The target is Replication factor A protein 3 from Bdelloidea, possibly a single domain of it.

Target sequence: MTHHYRINGSMIQQFSGKPVSIIGTVSKVHPSGNVLDLETSDQQHIVVRSSDHIVDVSPGNIIEVLGEVDNRNQIACDTIVTFESEQTANFDMDMYNQAVMLFQHYPQDYLVNL

Starting antibody Fv, with heavy (HC) and light (LC) chains each numbered sequentially: VH: EVQLQESGPSLVKPSQTLSLTCSVTGDSITNREWSWIRKFPGNKLEYMGYISPDGSTYYHPSLKSRISITRDTSKNQHYLQLSSVTTEDTATYYCANLKQYYWGEGTLVTVSA VL: DIVLTQSPATLSVTPGDSVSLSCRASQSISALLHWYQQKSHESPRLLIKYARIRGSGIPSRFSGSGSGTDFTLSINSVETEDFGMYFCQQSYDLPYTFGGGTKLEIK

This is the structural model for those sequences.
Amino acid sequence: MTHHYRINGSMIQQFSGKPVSIIGTVSKVHPSGNVLDLETSDQQHIVVRSSDHIVDVSPGNIIEVLGEVDNRNQIACDTIVTFESEQTANFDMDMYNQAVMLFQHYPQDYLVNL
Amino acid sequence: EVQLQESGPSLVKPSQTLSLTCSVTGDSITNREWSWIRKFPGNKLEYMGYISPDGSTYYHPSLKSRISITRDTSKNQHYLQLSSVTTEDTATYYCANLKQYYWGEGTLVTVSA
Amino acid sequence: DIVLTQSPATLSVTPGDSVSLSCRASQSISALLHWYQQKSHESPRLLIKYARIRGSGIPSRFSGSGSGTDFTLSINSVETEDFGMYFCQQSYDLPYTFGGGTKLEIK
């Protein structure tokens, strides 16, 4: 299993080159179809880039982006998971952000998978 | 916590320049896009423009010949200048960040002879 | 400029009533519509972003719906603290624009 660091927008620079997971709201789908602007859980605005055309994503969707932080502090996206309406209604972005900030003080390597 | 506070003269004479300051605490102004919005008598809101993190600006086309938005990063302030004002520029002026949803308290500016 | 038309201009209700406020855009703006509340002598407060997502700390009695051109803000069981002005705002294209507002007042 590949582990992704769960981050918010403020953490992106310190995770350069690392596999990350970030949840946010789509604020723009660029005309090229392979770039998104994402409003993160801490209300930062970041760029998500894919080598492929991004399908089934619209402004206002909550998405999870799995990818790698590049040298421009953007996310080179591997996978996008779009929340369905029920998931969106039950998701607490503020709680997610608090949890992400807590993980910054307690590294996930204490959570060993055996 | 981010706070925004507008300041400047509450009364300006016609043909003069309206000058306002937005003082920001709790964040660096070079990290964010900062906007000015005004509310006319009768509750109509008008987006005036912004200054971006890199210092570039956008101005509403109807104001473009009269408006200037600038900043002083050492004071963590940004500024609105609106030249050649008339009584139609009487409004409550807000500085805001519309991407993080912060608004200042607003300041009423009256343009009167 | 994208015109946002809010209706009704005024809505008179008793606390406990449920209400809906309308915002219509002159062209499709996807879900890039946001709702603000402004009480007398206060700055605007974000209620709903991206048509449907409650802002931080906003009570669940507020909800939003719509996409494209027609948007609705719903307040389930109005409380006395809810009286004031409500504005929609689009972030689809510059210049950003606001609706003319709906005043929610006590009957």

All structures and effects described here are computed, not measured by experiment.

Is HC lysine 99 to glutamine a gain-of-affinity swap?

Result: No, predicted affinity falls sharply, so the starting design remains the template, the best so far. HC Lys99, in CDR-H3, rests against the target's His45 and hydrogen-bonds to it through the backbone. The variant cannot be placed reliably on the target. Glutamine has the same backbone, so lysine's length or charge probably matters.

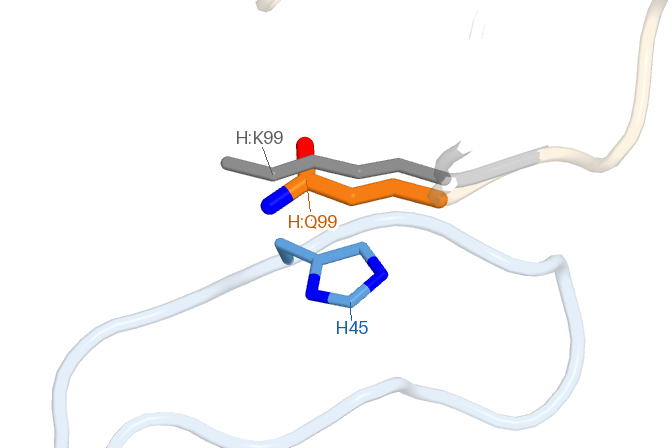
HC lysine 99 to glutamine beside target His45, with the old side chain gray, the new one orange and target residues blue. These views use one predicted model apiece and draw its polar contacts as dashes; the discussion ignores those that don't recur across predictions.

True or false: a design with HC glutamine 100 to valine and LC serine 30 to leucine binds about as well as the template?

Result: False; it is predicted to bind far worse and is dropped. HC Gln100 lies against the target's Gln43 and hydrogen-bonds to its backbone, while LC Ser30 only grazes the target's Pro59. Valine's side chain cannot form that bond, a plausible cause, but no dependable pose emerges and the swaps are not separated.

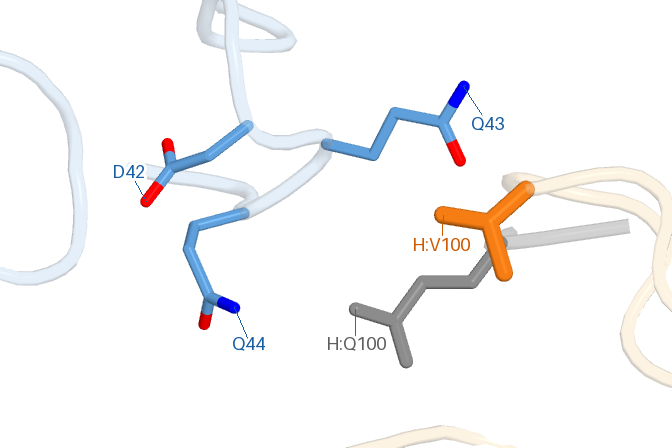
HC glutamine 100 to valine, with target Asp42, Gln43 and Gln44.

LC tyrosine 50 to histidine with LC serine 56 to glutamate: keep or toss?

Result: Toss; modelled binding worsens greatly. In CDR-L2, LC Tyr50 covers the target's Thr25, Ser27, Glu39 and Gly60 and hydrogen-bonds to Glu39. LC Ser56 hydrogen-bonds to the target's Asp94. The new arrangement is uncertain, but histidine offers a smaller ring, and glutamate may repel Asp94.

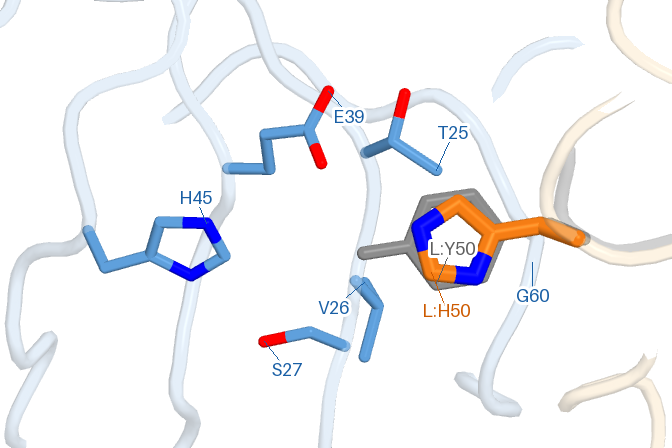
LC tyrosine 50 to histidine, overlaid on the template's pose, with target Thr25, Ser27, Glu39 and Gly60.

Do LC isoleucine 53 to valine and LC serine 56 to aspartate make the antibody bind better?

Result: No, computed binding is much weaker, and the template stays. LC Ile53 nestles against the target's Thr25 and Ile62. The variant has no trustworthy pose. Valine may leave a gap, while aspartate again replaces a hydrogen-bond donor with a negative charge near the target's Asp94.

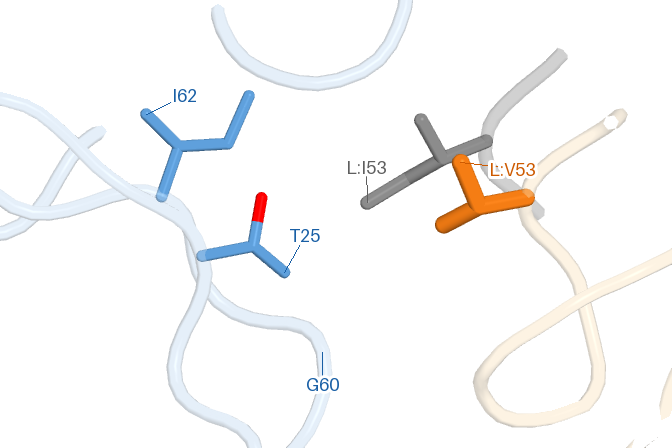
LC isoleucine 53 to valine, with target Thr25, Gly60 and Ile62.

What do LC serine 30 to glutamate and LC tyrosine 92 to lysine do to target engagement?

Result: Engagement is predicted to strengthen, and this design becomes the template. Where LC Ser30 only brushed the target's Pro59, glutamate settles against it, perhaps because its longer side chain reaches the ring. LC position 92, in CDR-L3, makes no lasting target contact with either residue. The new contact is suggestive, but the credit belongs to the pair.

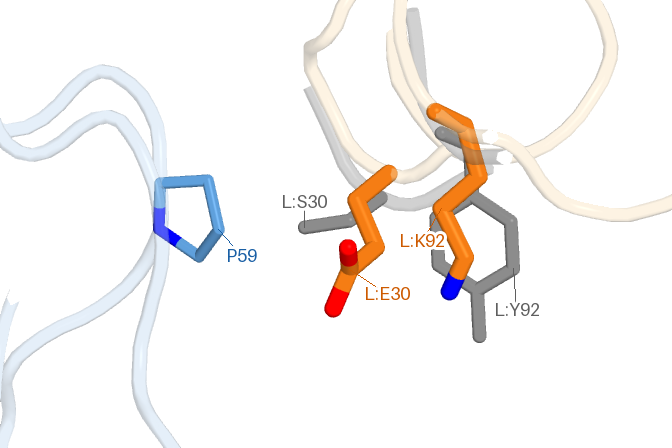
LC serine 30 to glutamate and LC tyrosine 92 to lysine, with target Pro59.

Are HC arginine 32 to methionine and LC tyrosine 50 to asparagine likely to make the antibody stickier?

Result: No, it is expected to be far less sticky, so neither is kept. HC Arg32, in CDR-H1, hydrogen-bonds to the target's Gln44, and LC Tyr50 spreads over the patch around the target's Glu39. With no credible pose, blame is hard to assign, though asparagine is probably too small to cover that patch.

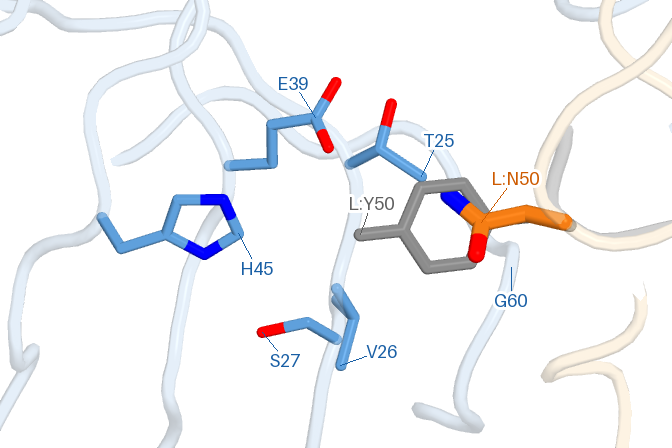
LC tyrosine 50 to asparagine, overlaid on the template's pose, with target Thr25, Ser27, Glu39 and Gly60.

Do HC tyrosine 101 to alanine and LC leucine 32 to isoleucine bring a gain in affinity?

Result: No, predicted affinity drops steeply, and both are discarded. HC Tyr101 leans on the target's Glu39 and Gln43 and hydrogen-bonds to Glu39, while LC Leu32 sits against the target's Pro59. The variant's placement is unresolved. Alanine lacks both ring and hydroxyl, and isoleucine's earlier branching may fit the proline less well.

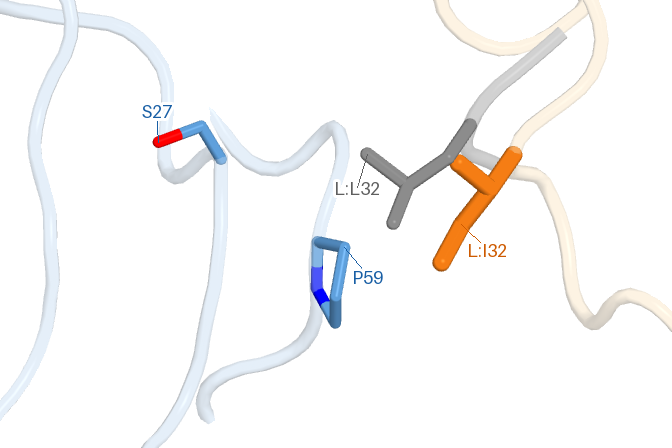
LC leucine 32 to isoleucine, with target Ser27 and Pro59.

True or false: a design with HC tyrosine 101 to proline and LC isoleucine 53 to valine binds about as well as the template?

Result: False; modelled binding is far poorer, with no convincing pose, and the template stands. Proline cannot replace the hydrogen bond from HC Tyr101 to the target's Glu39 and may distort CDR-H3. Valine could also loosen the fit against the target's Ile62.

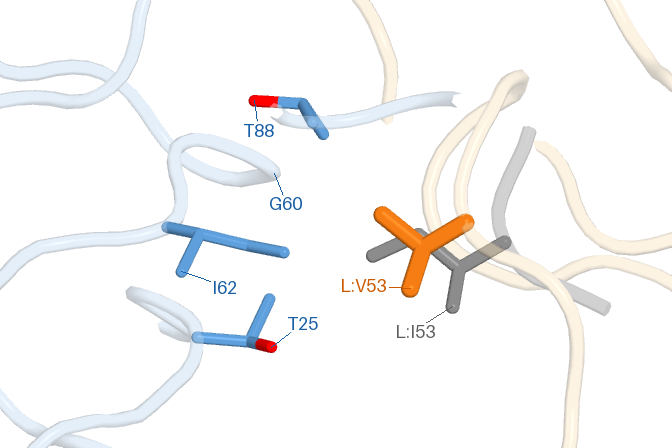
LC isoleucine 53 to valine, with target Thr25, Gly60, Ile62 and Thr88.

HC tyrosine 101 to leucine with LC isoleucine 53 to methionine: keep or toss?

Result: Toss; predicted binding is much worse, and the geometry is uncertain. Leucine supplies bulk but no hydroxyl for the target's Glu39. Methionine is longer and more flexible than LC Ile53 and may sit poorly on the target's Thr25 and Ile62. Hydrophobic character alone seems insufficient for at least one position.

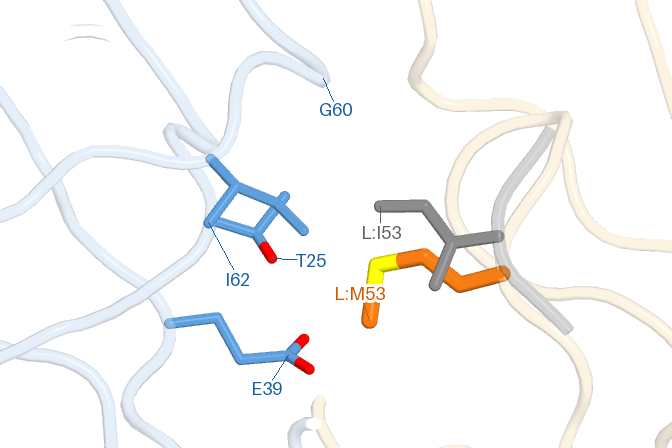
LC isoleucine 53 to methionine, overlaid on the template's pose, with target Thr25, Glu39, Gly60 and Ile62.

Does HC aspartate 54 to serine make the antibody bind better?

Result: No, computed binding stays about the same, and the template keeps its aspartate. Neither residue at this CDR-H2 position touches the target consistently, which probably explains why removing the charge matters so little.

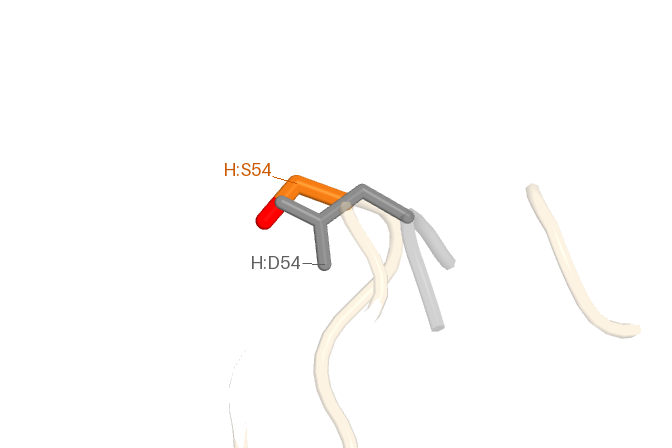
HC aspartate 54 to serine, with no target residue near enough to draw.

What does LC tyrosine 50 to alanine do to target engagement?

Result: Engagement is predicted to be far weaker, so the tyrosine stays. Alanine removes the ring that covers the target's Thr25, Ser27 and Gly60, along with the hydroxyl for Glu39, and no reliable complex emerges. As a lone swap, it shows how heavily the modelled interface depends on LC Tyr50.

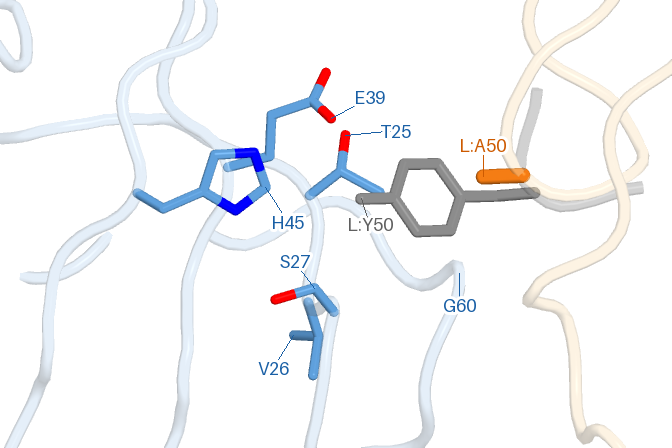
LC tyrosine 50 to alanine, overlaid on the template's pose, with target Thr25, Ser27, Glu39 and Gly60.

Are LC leucine 32 to glutamate and LC arginine 52 to methionine likely to make the antibody stickier?

Result: No, it is expected to be much less sticky, and the template is unchanged. LC Leu32 gives the target's Pro59 a nonpolar partner, while LC Arg52 just skims the target's Gly60 and Asn61. The variant cannot be positioned with confidence. Burying a charge against proline could be costly, though the arginine's loss may also count.

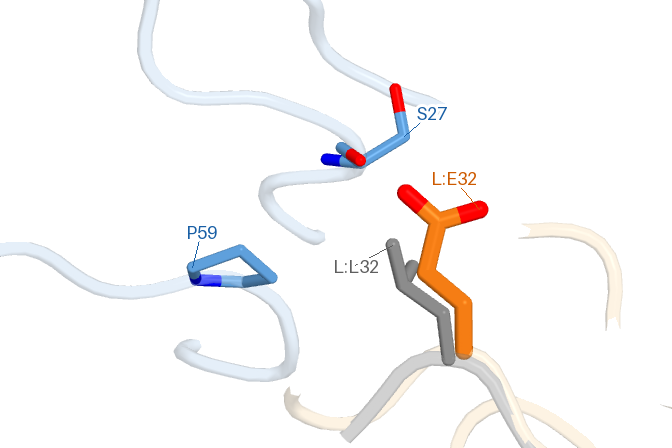
LC leucine 32 to glutamate, overlaid on the template's pose, with target Ser27 and Pro59.

Is LC tyrosine 50 to valine a gain-of-affinity swap?

Result: No, predicted affinity is greatly reduced, and the swap is dropped. Again no dependable pose appears. Valine is bulkier than alanine, but it presumably cannot span the target's surface from Thr25 to Gly60, and its side chain cannot hydrogen-bond to Glu39.

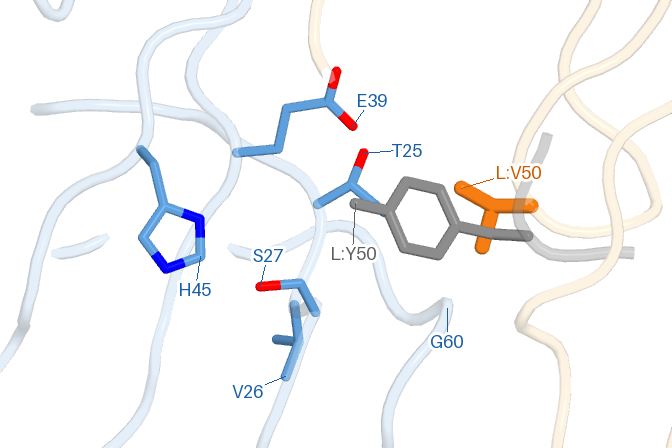
LC tyrosine 50 to valine, with target Thr25, Ser27, Glu39 and Gly60.

True or false: a design with HC arginine 32 to glycine binds about as well as the template?

Result: False; it is predicted to bind better and becomes the template. The hydrogen bond from HC Arg32 to the target's Gln44 disappears, and glycine makes no persistent contact, so the contacts do not explain the gain. Perhaps the long side chain is costly to hold in place. This also points to the LC Tyr50 swap as the likelier problem in the earlier design with HC Met32.

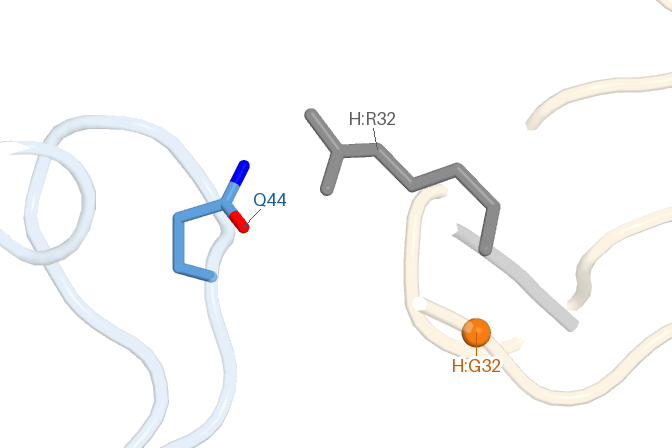
HC arginine 32 to glycine, with target Gln44.

HC tyrosine 101 to asparagine with LC isoleucine 53 to leucine: keep or toss?

Result: Toss; modelled binding worsens substantially. HC Asn101 loses tyrosine's hold on the target's Glu39 and only grazes Gln43. LC Leu53 gives up isoleucine's snug fit on the target's Thr25 and Ile62, merely brushing Thr25, Gly60 and Thr88. LC Glu30 also comes away from the target's Pro59, suggesting that the wider interface loosens.

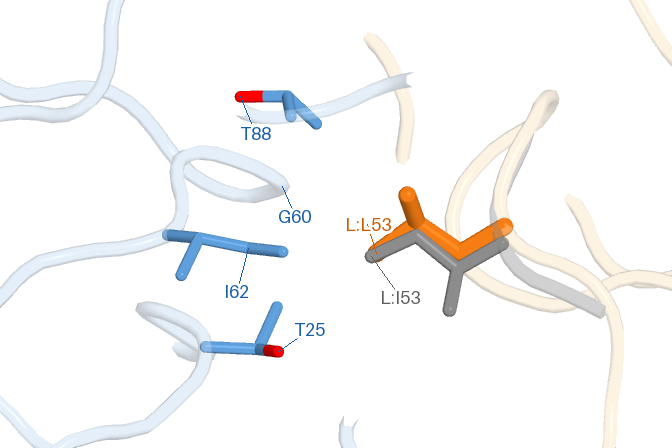
LC isoleucine 53 to leucine, with target Thr25, Gly60, Ile62 and Thr88.

Do HC tyrosine 101 to serine and LC tyrosine 50 to phenylalanine make the antibody bind better?

Result: No, computed binding is far worse, with no credible pose, and neither is kept. Both tyrosines hydrogen-bond to the target's Glu39. Serine keeps a hydroxyl but probably lacks the reach, while phenylalanine keeps the ring without the hydroxyl. Both bonds may therefore be lost, though their separate costs are unknown.

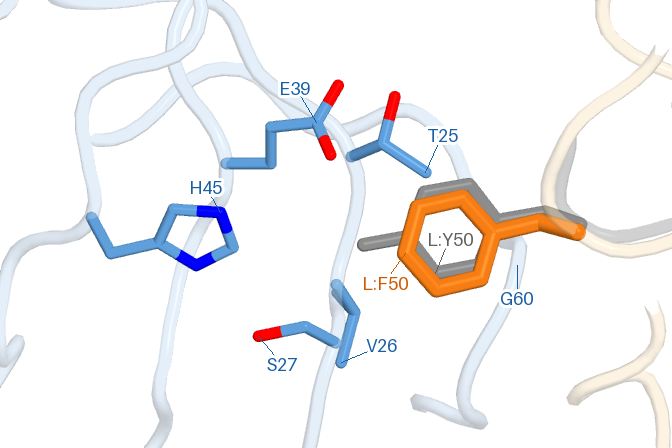
LC tyrosine 50 to phenylalanine, overlaid on the template's pose, with target Thr25, Ser27, Glu39 and Gly60.

The best design overall carries LC serine 30 to glutamate, LC tyrosine 92 to lysine and HC arginine 32 to glycine. Its interface is modelled with confidence, and it is predicted to bind far better than the starting antibody.

Final sequence: VH: EVQLQESGPSLVKPSQTLSLTCSVTGDSITNGEWSWIRKFPGNKLEYMGYISPDGSTYYHPSLKSRISITRDTSKNQHYLQLSSVTTEDTATYYCANLKQYYWGEGTLVTVSA VL: DIVLTQSPATLSVTPGDSVSLSCRASQSIEALLHWYQQKSHESPRLLIKYARIRGSGIPSRFSGSGSGTDFTLSINSVETEDFGMYFCQQSKDLPYTFGGGTKLEIK

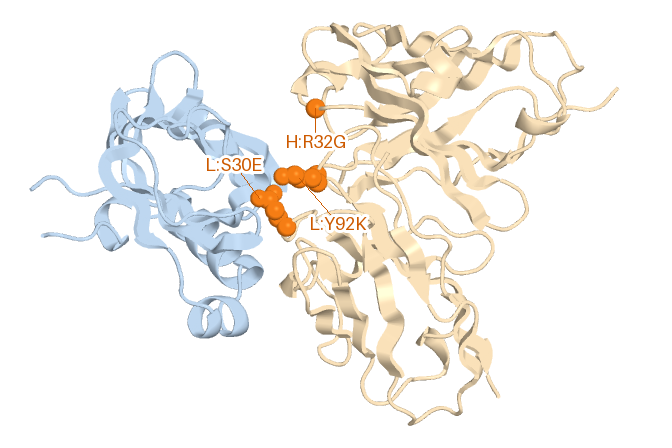
The whole final complex, with the target pale blue, the antibody pale orange and side chains that differ from the start as orange spheres.

What does this target want from a binder? The predictions favor surrounding its Glu39, on a strand, with hydrogen bonds from LC Tyr50 and HC Tyr101 and a salt bridge from the framework residue LC Lys49, which is never varied. Single swaps give the firmest support to the broad ring of LC Tyr50 and to HC Lys99 against the target's His45. The evidence for HC Tyr101 comes only from paired swaps.

The same caution applies to the other favored contacts: polar HC Gln100 for the backbone of the target's Gln43, branched nonpolar LC Ile53 for its Thr25 and Ile62, small hydrogen-bonding LC Ser56 for its Asp94, and LC Leu32 for its Pro59. At the edges, the predictions prefer LC Glu30 together with LC Lys92, and glycine over arginine at HC position 32, even at the cost of a hydrogen bond. They argue against shrinking the tyrosines at the target's Glu39, replacing HC Lys99 with glutamine and, more tentatively, placing an acidic side chain opposite the target's Asp94.